# A nanobody on a Mesorhizobium HEAT repeat protein, edit by edit

This nanobody covers a mostly helical surface of a HEAT repeat domain-containing protein from Mesorhizobium. On one side, exposed tyrosine and leucine side chains meet the nanobody's framework. On the other, a basic helix end and the following loop meet CDR3.

Target: MNKRATLVYEGVKELDRSRTYKSLLSGETGEQIRAILTISWHDDWRFAQDVCFKYARHTDYSVRNIAIVGIGHIARIHGAIEIGSVLALLADLRHLGHHHGSVEDMLSDIMVYVARQGRREI

Starting binder: QLQLVESGGGLVQAGGSLRLSCTASGSFTDAGWFRQGPGKEREFVAFINSNGDTTYYADSVKGRFTISRDNAKNTLYLQMNSLKSEDTAVYYCAALTDFPLIINVWGKGTRVTVSS

The two are predicted to dock like this:
Amino acid sequence: MNKRATLVYEGVKELDRSRTYKSLLSGETGEQIRAILTISWHDDWRFAQDVCFKYARHTDYSVRNIAIVGIGHIARIHGAIEIGSVLALLADLRHLGHHHGSVEDMLSDIMVYVARQGRREI
Amino acid sequence: QLQLVESGGGLVQAGGSLRLSCTASGSFTDAGWFRQGPGKEREFVAFINSNGDTTYYADSVKGRFTISRDNAKNTLYLQMNSLKSEDTAVYYCAALTDFPLIINVWGKGTRVTVSS
Repeated sequence: MNKRATLVYEGVKELDRSRTYKSLLSGETGEQIRAILTISWHDDWRFAQDVCFKYARHTDYSVRNIAIVGIGHIARIHGAIEIGSVLALLADLRHLGHHHGSVEDMLSDIMVYVARQGRREI
Repeated sequence: QLQLVESGGGLVQAGGSLRLSCTASGSFTDAGWFRQGPGKEREFVAFINSNGDTTYYADSVKGRFTISRDNAKNTLYLQMNSLKSEDTAVYYCAALTDFPLIINVWGKGTRVTVSS
């Protein structure tokens, strides 16, 4: 079984909003990471991107890293993302000296999204 | 540093109402209310996002509590109706700071006691 597919299957289950929003506001790194993943997969895409763009600027490296992954998830899974917000985030990460390998994965998903925009005819 | 100060707690009879306020020293983004009853773990009560268009409630308070915000006043509210003895707790607000760096901040709490 694919390790990524296994993690999605086992760790990112149906959205339990009470637990998820508790975890999101908790300040506990592990809880916040799980919440961000869950939201990026299962929540409304506008709310999910708002969460991910906020948390990509969090003081904790691991929280920022998973939020960046989550932005890619939203683009790939929901077929929606605000490109201007991605560009603003990249500028902020560069300005603050935050270096994340996950940026490349996110940008790969964004490139797929851009290609799909050219074919959004039904 | 963002500071959060809760107010509006007190003693109230079952079936009564209270309105809690959480005043912030500056702007904040996502926010919520939590509570801790005697001898219990802190539990989630309600969530509201930055512009107020997404709210969510714990099942135990749905239909009785309403979270709201006034961003011009940097204030978060919890309207508590049809109070029950099990609502007795210290109520905390929590919020994320605003850009450019996001961090979680908690208030010190306000006590609510519901008598039968």

All structures and binding effects here are computed, and only experiments could confirm them. Numbering runs sequentially along each chain, without an antibody scheme. Residues belong to the binder unless marked as the target's. Each design is compared with the working design, the best so far, and its edits carry forward only where stated.

## The lysine contact and the framework face

Asp30Gly + Ile102Leu is predicted to hurt binding badly. In the start, CDR1's Asp30 forms a salt bridge with target Lys54. CDR3's Ile102 rests against target Lys54, Arg57 and His58 and pairs its backbone with target Arg57 and Thr59. The variant has no reliable bound arrangement, so the lost charge, the altered branching or both could be responsible.

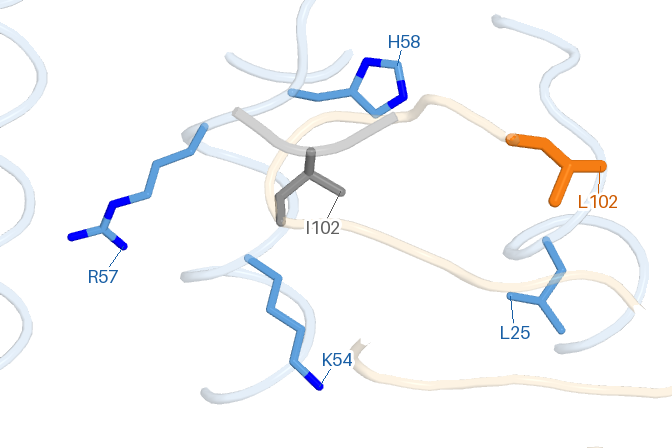
Ile102Leu overlaid on the earlier pose, with the old side chain gray, the new one orange and target Lys54, Arg57 and His58 blue. These views use one predicted model apiece and draw its polar contacts as dashes; some don't hold up in repeat predictions, and the text doesn't count them.

When you put Phe47Tyr + Thr54Arg into the binder, predicted affinity roughly holds. Tyr47 still covers target Tyr21 and Leu25 but leaves target Phe47. In CDR2, Arg54 reaches that ring and pairs with target Asp44, where threonine has no lasting contact. Nearby target Arg17 and the loss of Ser50's hydrogen bond may cancel those gains.

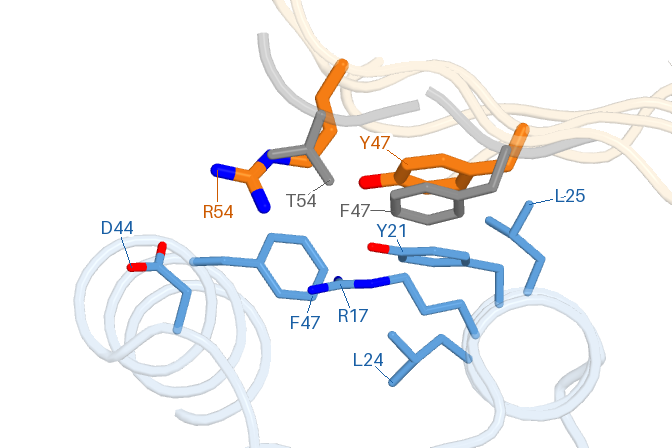
Phe47Tyr + Thr54Arg beside target Arg17, Tyr21, Leu25, Asp44 and Phe47.

## CDR3 and the CDR2 flank

With Ile103Glu, the modelled association improves, and the edit joins the working design. Both side chains only graze target His58 and Thr59, so contacts don't explain it. Possibly an acid suits this basic neighborhood better than an underused hydrophobic group.

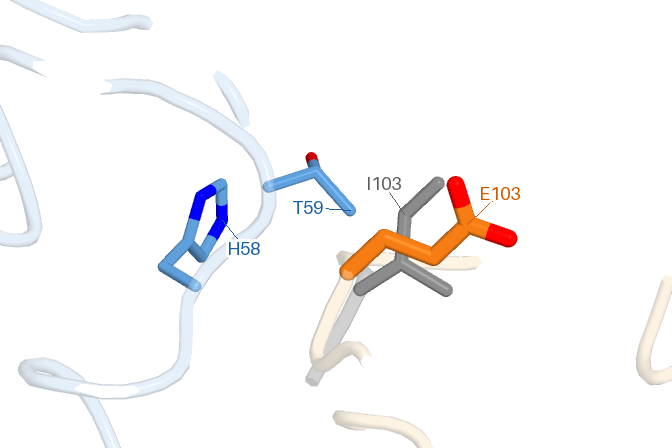
Ile103Glu near target His58 and Thr59.

Binding after Ser50Tyr + Phe99Asn is predicted to be far weaker. Ser50 normally hydrogen-bonds to target Lys54, and Phe99 lies against target Arg57 and Asp92. The variant cannot be placed with confidence. Tyrosine may crowd the serine's site, but the two edits aren't separated.

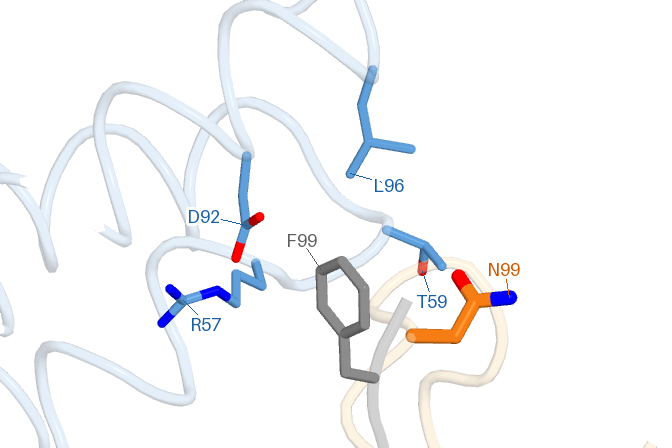
Phe99Asn overlaid on the earlier pose, near target Arg57 and Asp92.

The computed effect of Tyr56Arg is unfavorable. Tyr56, just past CDR2, spreads over target Arg17, Ser18 and Tyr21. Arginine keeps contact with target Tyr21, hydrogen-bonds to it and bridges to target Asp43, but also sits close to target Arg17. That repulsion plausibly outweighs the new bonds.

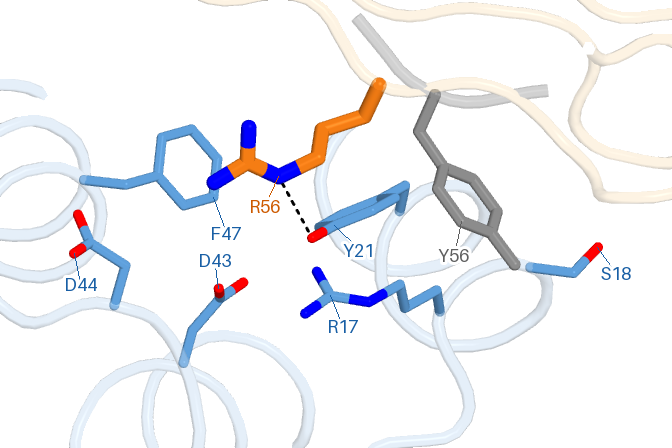
Tyr56Arg among target Arg17, Ser18, Tyr21 and Asp43.

## Around target Leu25 and along CDR3

Gly32Asp + Phe47Ile amounts to a large predicted setback. Gly32 just brushes target Leu25, while Phe47 covers target Tyr21, Leu25 and Phe47. No dependable complex emerges. Adding charge beside this hydrophobic patch and removing its aromatic cover could each be costly.

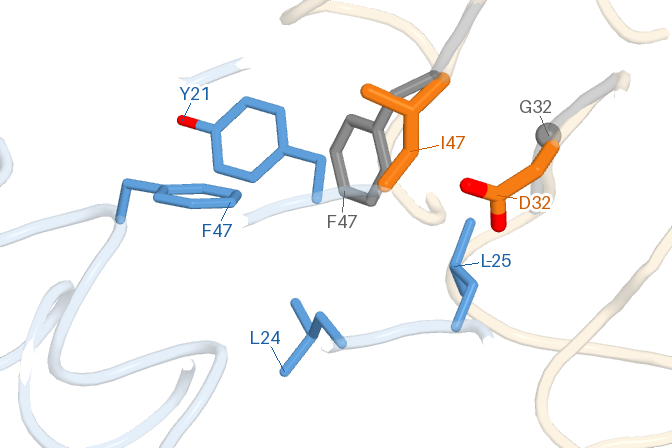
Gly32Asp + Phe47Ile overlaid on the earlier pose, with target Tyr21, Leu25 and Phe47.

Gly32Glu + Pro100Thr is expected to hurt binding severely. Both original residues make only faint contact, Gly32 with target Leu25 and Pro100 with target Arg57 and Leu96, and the variant's placement is uncertain. Glycine may supply clearance and proline may shape the loop.

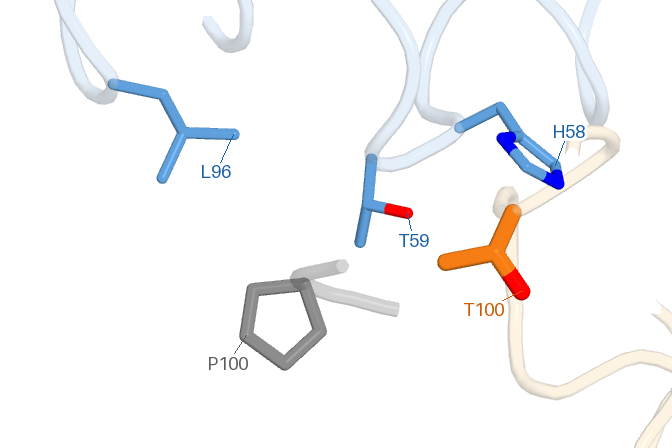
Pro100Thr overlaid on the earlier pose, near target His58, Thr59 and Leu96.

Put in Phe99Asp + Asn104Ala, and predicted affinity falls sharply. Phe99's ring no longer offers a surface to target Arg57 and Asp92. Alanine also cannot reproduce Asn104's hydrogen bonding to target Gln32, His58 and the Leu25 backbone. That network is a likely loss, though without a trustworthy structure the blame can't be divided.

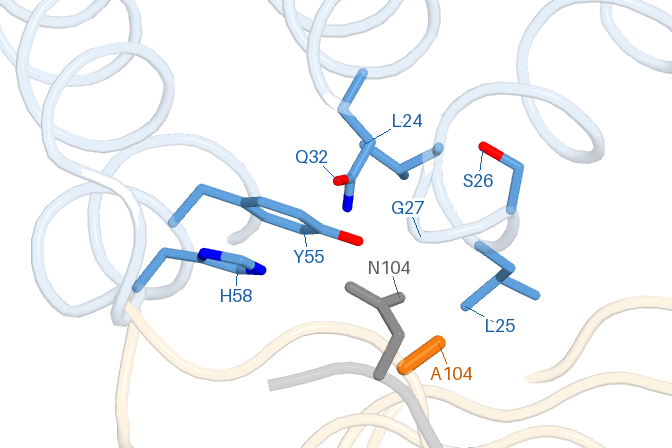
Asn104Ala overlaid on the earlier pose, beside target Leu25, Gly27, Gln32 and His58.

With Phe47Met + Asn104Gln, the modelled association deteriorates greatly. Met47 retains target Tyr21 but loses target Leu25 and Phe47. Gln104 still bonds to the target Leu25 backbone but misses target Gln32 and His58, suggesting that its amide reaches too far. Arg42, Phe44 and Ser50 lose contacts too, and either edit could contribute.

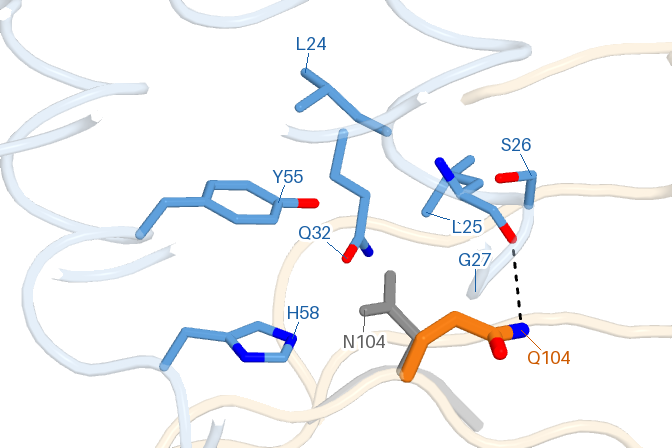
Asn104Gln beside target Leu25, Gly27, Gln32 and His58.

## The two ends of the footprint

Binding after Tyr56Glu + Ile102Val is predicted to be stronger, and both edits enter the working design. Glu56 lies against target Arg17 and Tyr21, giving up target Ser18. Val102 preserves the backbone pairing and the contact with target Arg57 and His58. An acid beside target Arg17 makes sense given the Arg56 result, but no salt bridge appears here and neither edit is tested alone.

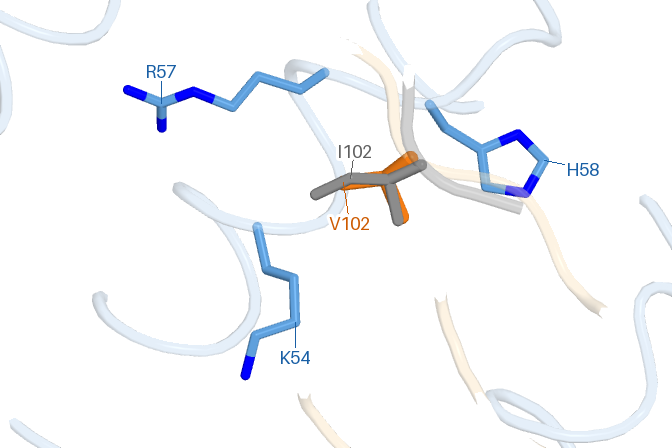
Ile102Val against target Lys54, Arg57 and His58.

The computed effect of Leu101Tyr is about neutral. Either side chain rests on target Thr59, so the larger ring apparently adds little. Trp106 gains a hydrogen bond to the target Ser26 backbone without a clear benefit.

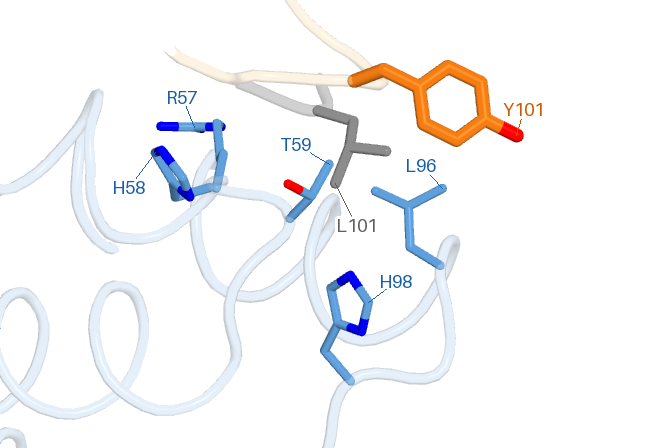
Leu101Tyr near target Arg57, Thr59, Leu96 and His98.

## The middle of the interface

Asp30Ser + Leu96Asp comes out as a major predicted setback. Ser30 reduces the salt bridge with target Lys54 to a hydrogen bond. Asp96 takes over that bridge and hydrogen-bonds to target Tyr55, replacing leucine's packing against both, while Phe99 leaves target Arg57. The new polar bonds may not repay the cost of stripping water from an acid.

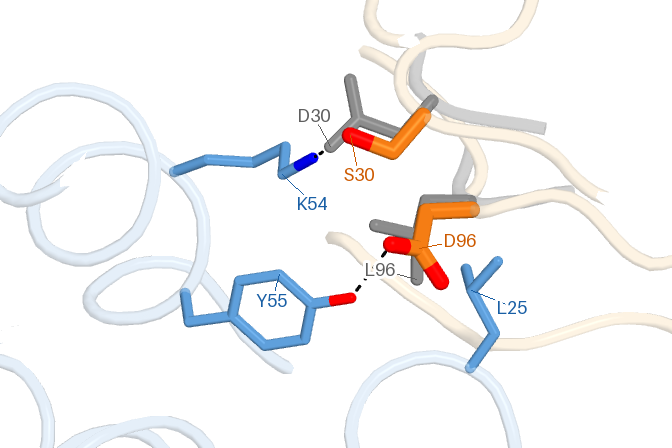
Asp30Ser + Leu96Asp with target Leu25, Lys54 and Tyr55.

Gly32Tyr is predicted to hurt binding greatly. The new ring reaches target Tyr21 and Leu25, but Phe47 loses both and Phe44 loses target Lys22. New salt bridges from Glu41 and Glu56 don't compensate. This single edit suggests that glycine leaves room for its aromatic neighbors.

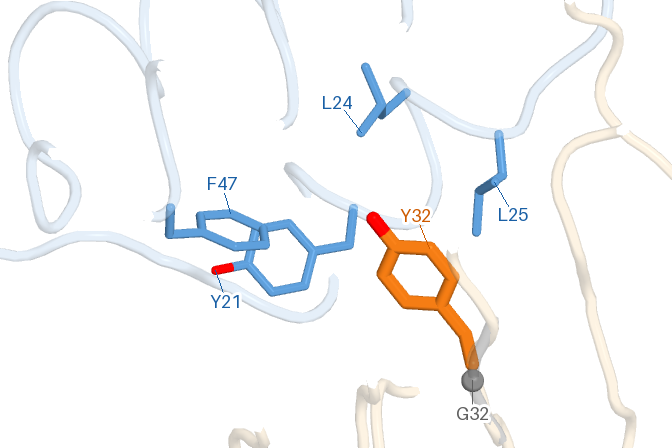
Gly32Tyr near target Tyr21 and Leu25, with the old binder overlaid on the new pose.

When you put in Gly32Tyr + Pro100Val, expected affinity drops steeply. Tyr32 again takes Phe47's place on target Tyr21 and Leu25, and the binder shifts. Val100 gives up proline's contact with target Asp92 and only skims target Arg57 and Thr59, providing no rescue.

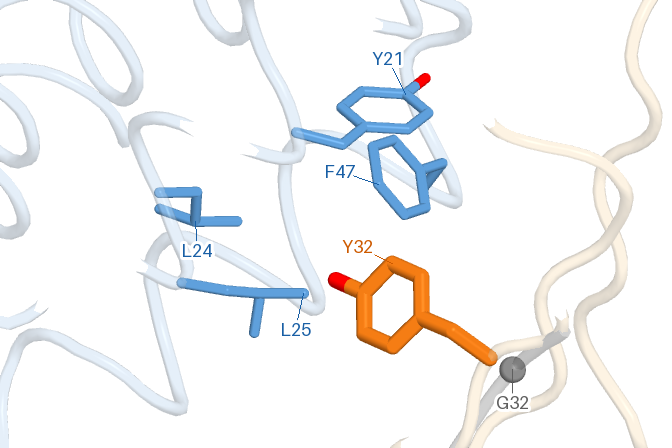
Gly32Tyr beside target Tyr21, Leu25 and Phe47, with the old binder overlaid on the new pose.

With Leu96Phe + Pro100Glu, the computed association deteriorates badly. Leu96 normally fits against target Lys54 and Tyr55, and Pro100 against target Asp92. The ring may be too bulky, or glutamate may repel the target's acid, but there is no credible pose to check either idea against.

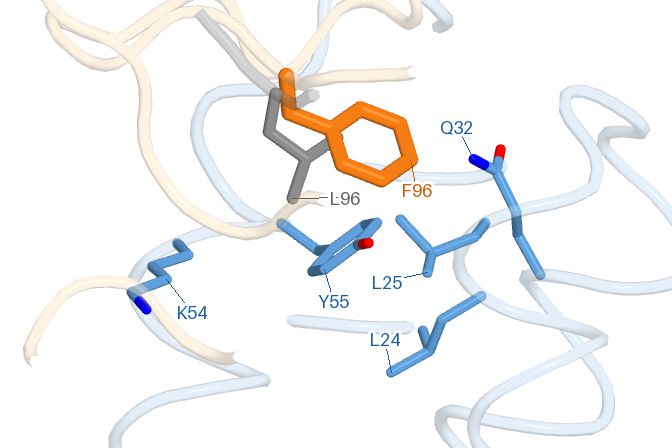
Leu96Phe near target Leu25, Lys54 and Tyr55.

## CDR3 against the target's loops

Binding after Val102Gln is predicted to be weaker. Glutamine keeps the backbone bond to target Thr59, but loses the one to target Arg57 and the packing against target Arg57 and His58. A hydrophobic, beta-branched side chain probably helps hold this strand in place.

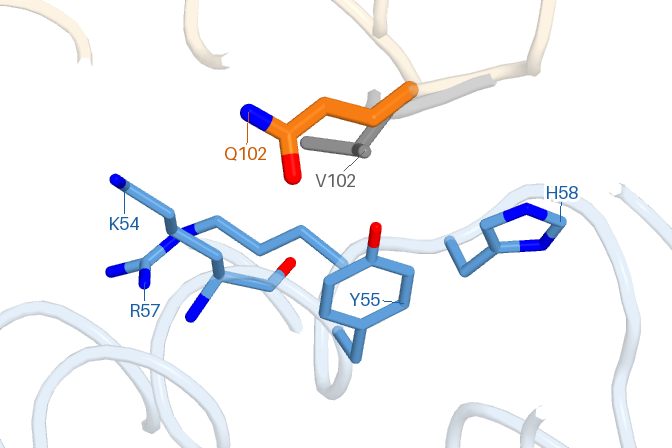
Val102Gln beside target Lys54, Tyr55, Arg57 and His58.

The modelled effect of Phe99Gly + Val102Ile is favorable, and the working design takes both. Gly99 abandons the ring's contacts with target Lys54 and Arg57, while Leu101 settles onto that arginine. Ile102 keeps the backbone pairing and now nestles against target Lys54, Tyr55 and His58. Glycine may let the loop seat better, although the credit belongs to the pair.

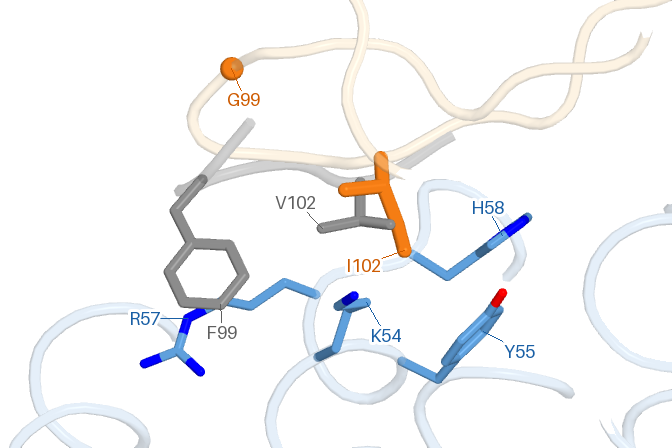
Phe99Gly + Val102Ile with target Lys54, Tyr55, Arg57 and His58.

Asn104Met amounts to a severe predicted setback. Asn104 hydrogen-bonds to the target Leu24 and Leu25 backbone and to target Gln32 and His58, whereas methionine merely leans on target Leu25. Phe34, Phe44 and Leu101 also lose contacts. As a lone edit, this is the clearest evidence that the short amide matters.

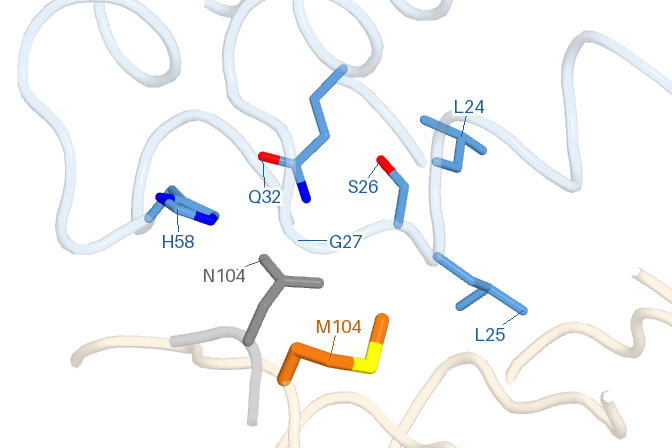
Asn104Met among target Leu24, Leu25, Gln32 and His58.

## What this surface wants

The best design overall is Tyr56Glu + Phe99Gly + Ile103Glu, with position 102 back at isoleucine. It ranks far above the start in the predictions, and its interface is modelled with confidence.

Final binder: QLQLVESGGGLVQAGGSLRLSCTASGSFTDAGWFRQGPGKEREFVAFINSNGDTTEYADSVKGRFTISRDNAKNTLYLQMNSLKSEDTAVYYCAALTDGPLIENVWGKGTRVTVSS

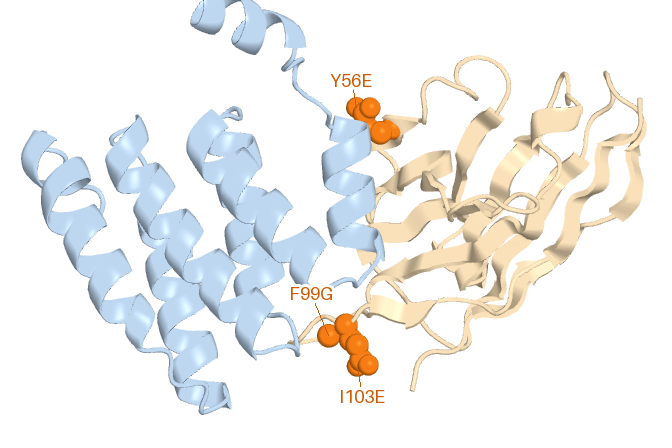
The final complex, with the target pale blue, the binder pale orange and side chains that differ from the start as orange spheres.

The predictions favor an aromatic face over target Tyr21, Lys22 and Leu25, supplied by Phe34, Phe44 and Phe47. Tyrosine appears tolerable at 47, and Gly32 seems to give this face room. In CDR3 they favor Asn104 for its hydrogen bonds, isoleucine or valine at 102 with its backbone paired to target Arg57 and Thr59, and Leu96 against target Tyr55.

Around that core, they favor Glu103 and, on the evidence of paired edits, Glu56 beside target Arg17, Asp30 opposite target Lys54, and Gly99 together with Ile102. They argue against bulk at 32, arginine at 56, glutamine at 102 and replacing Asn104. Extra salt bridges are no guarantee here, since several designs gain one while losing packing and are predicted to bind less well.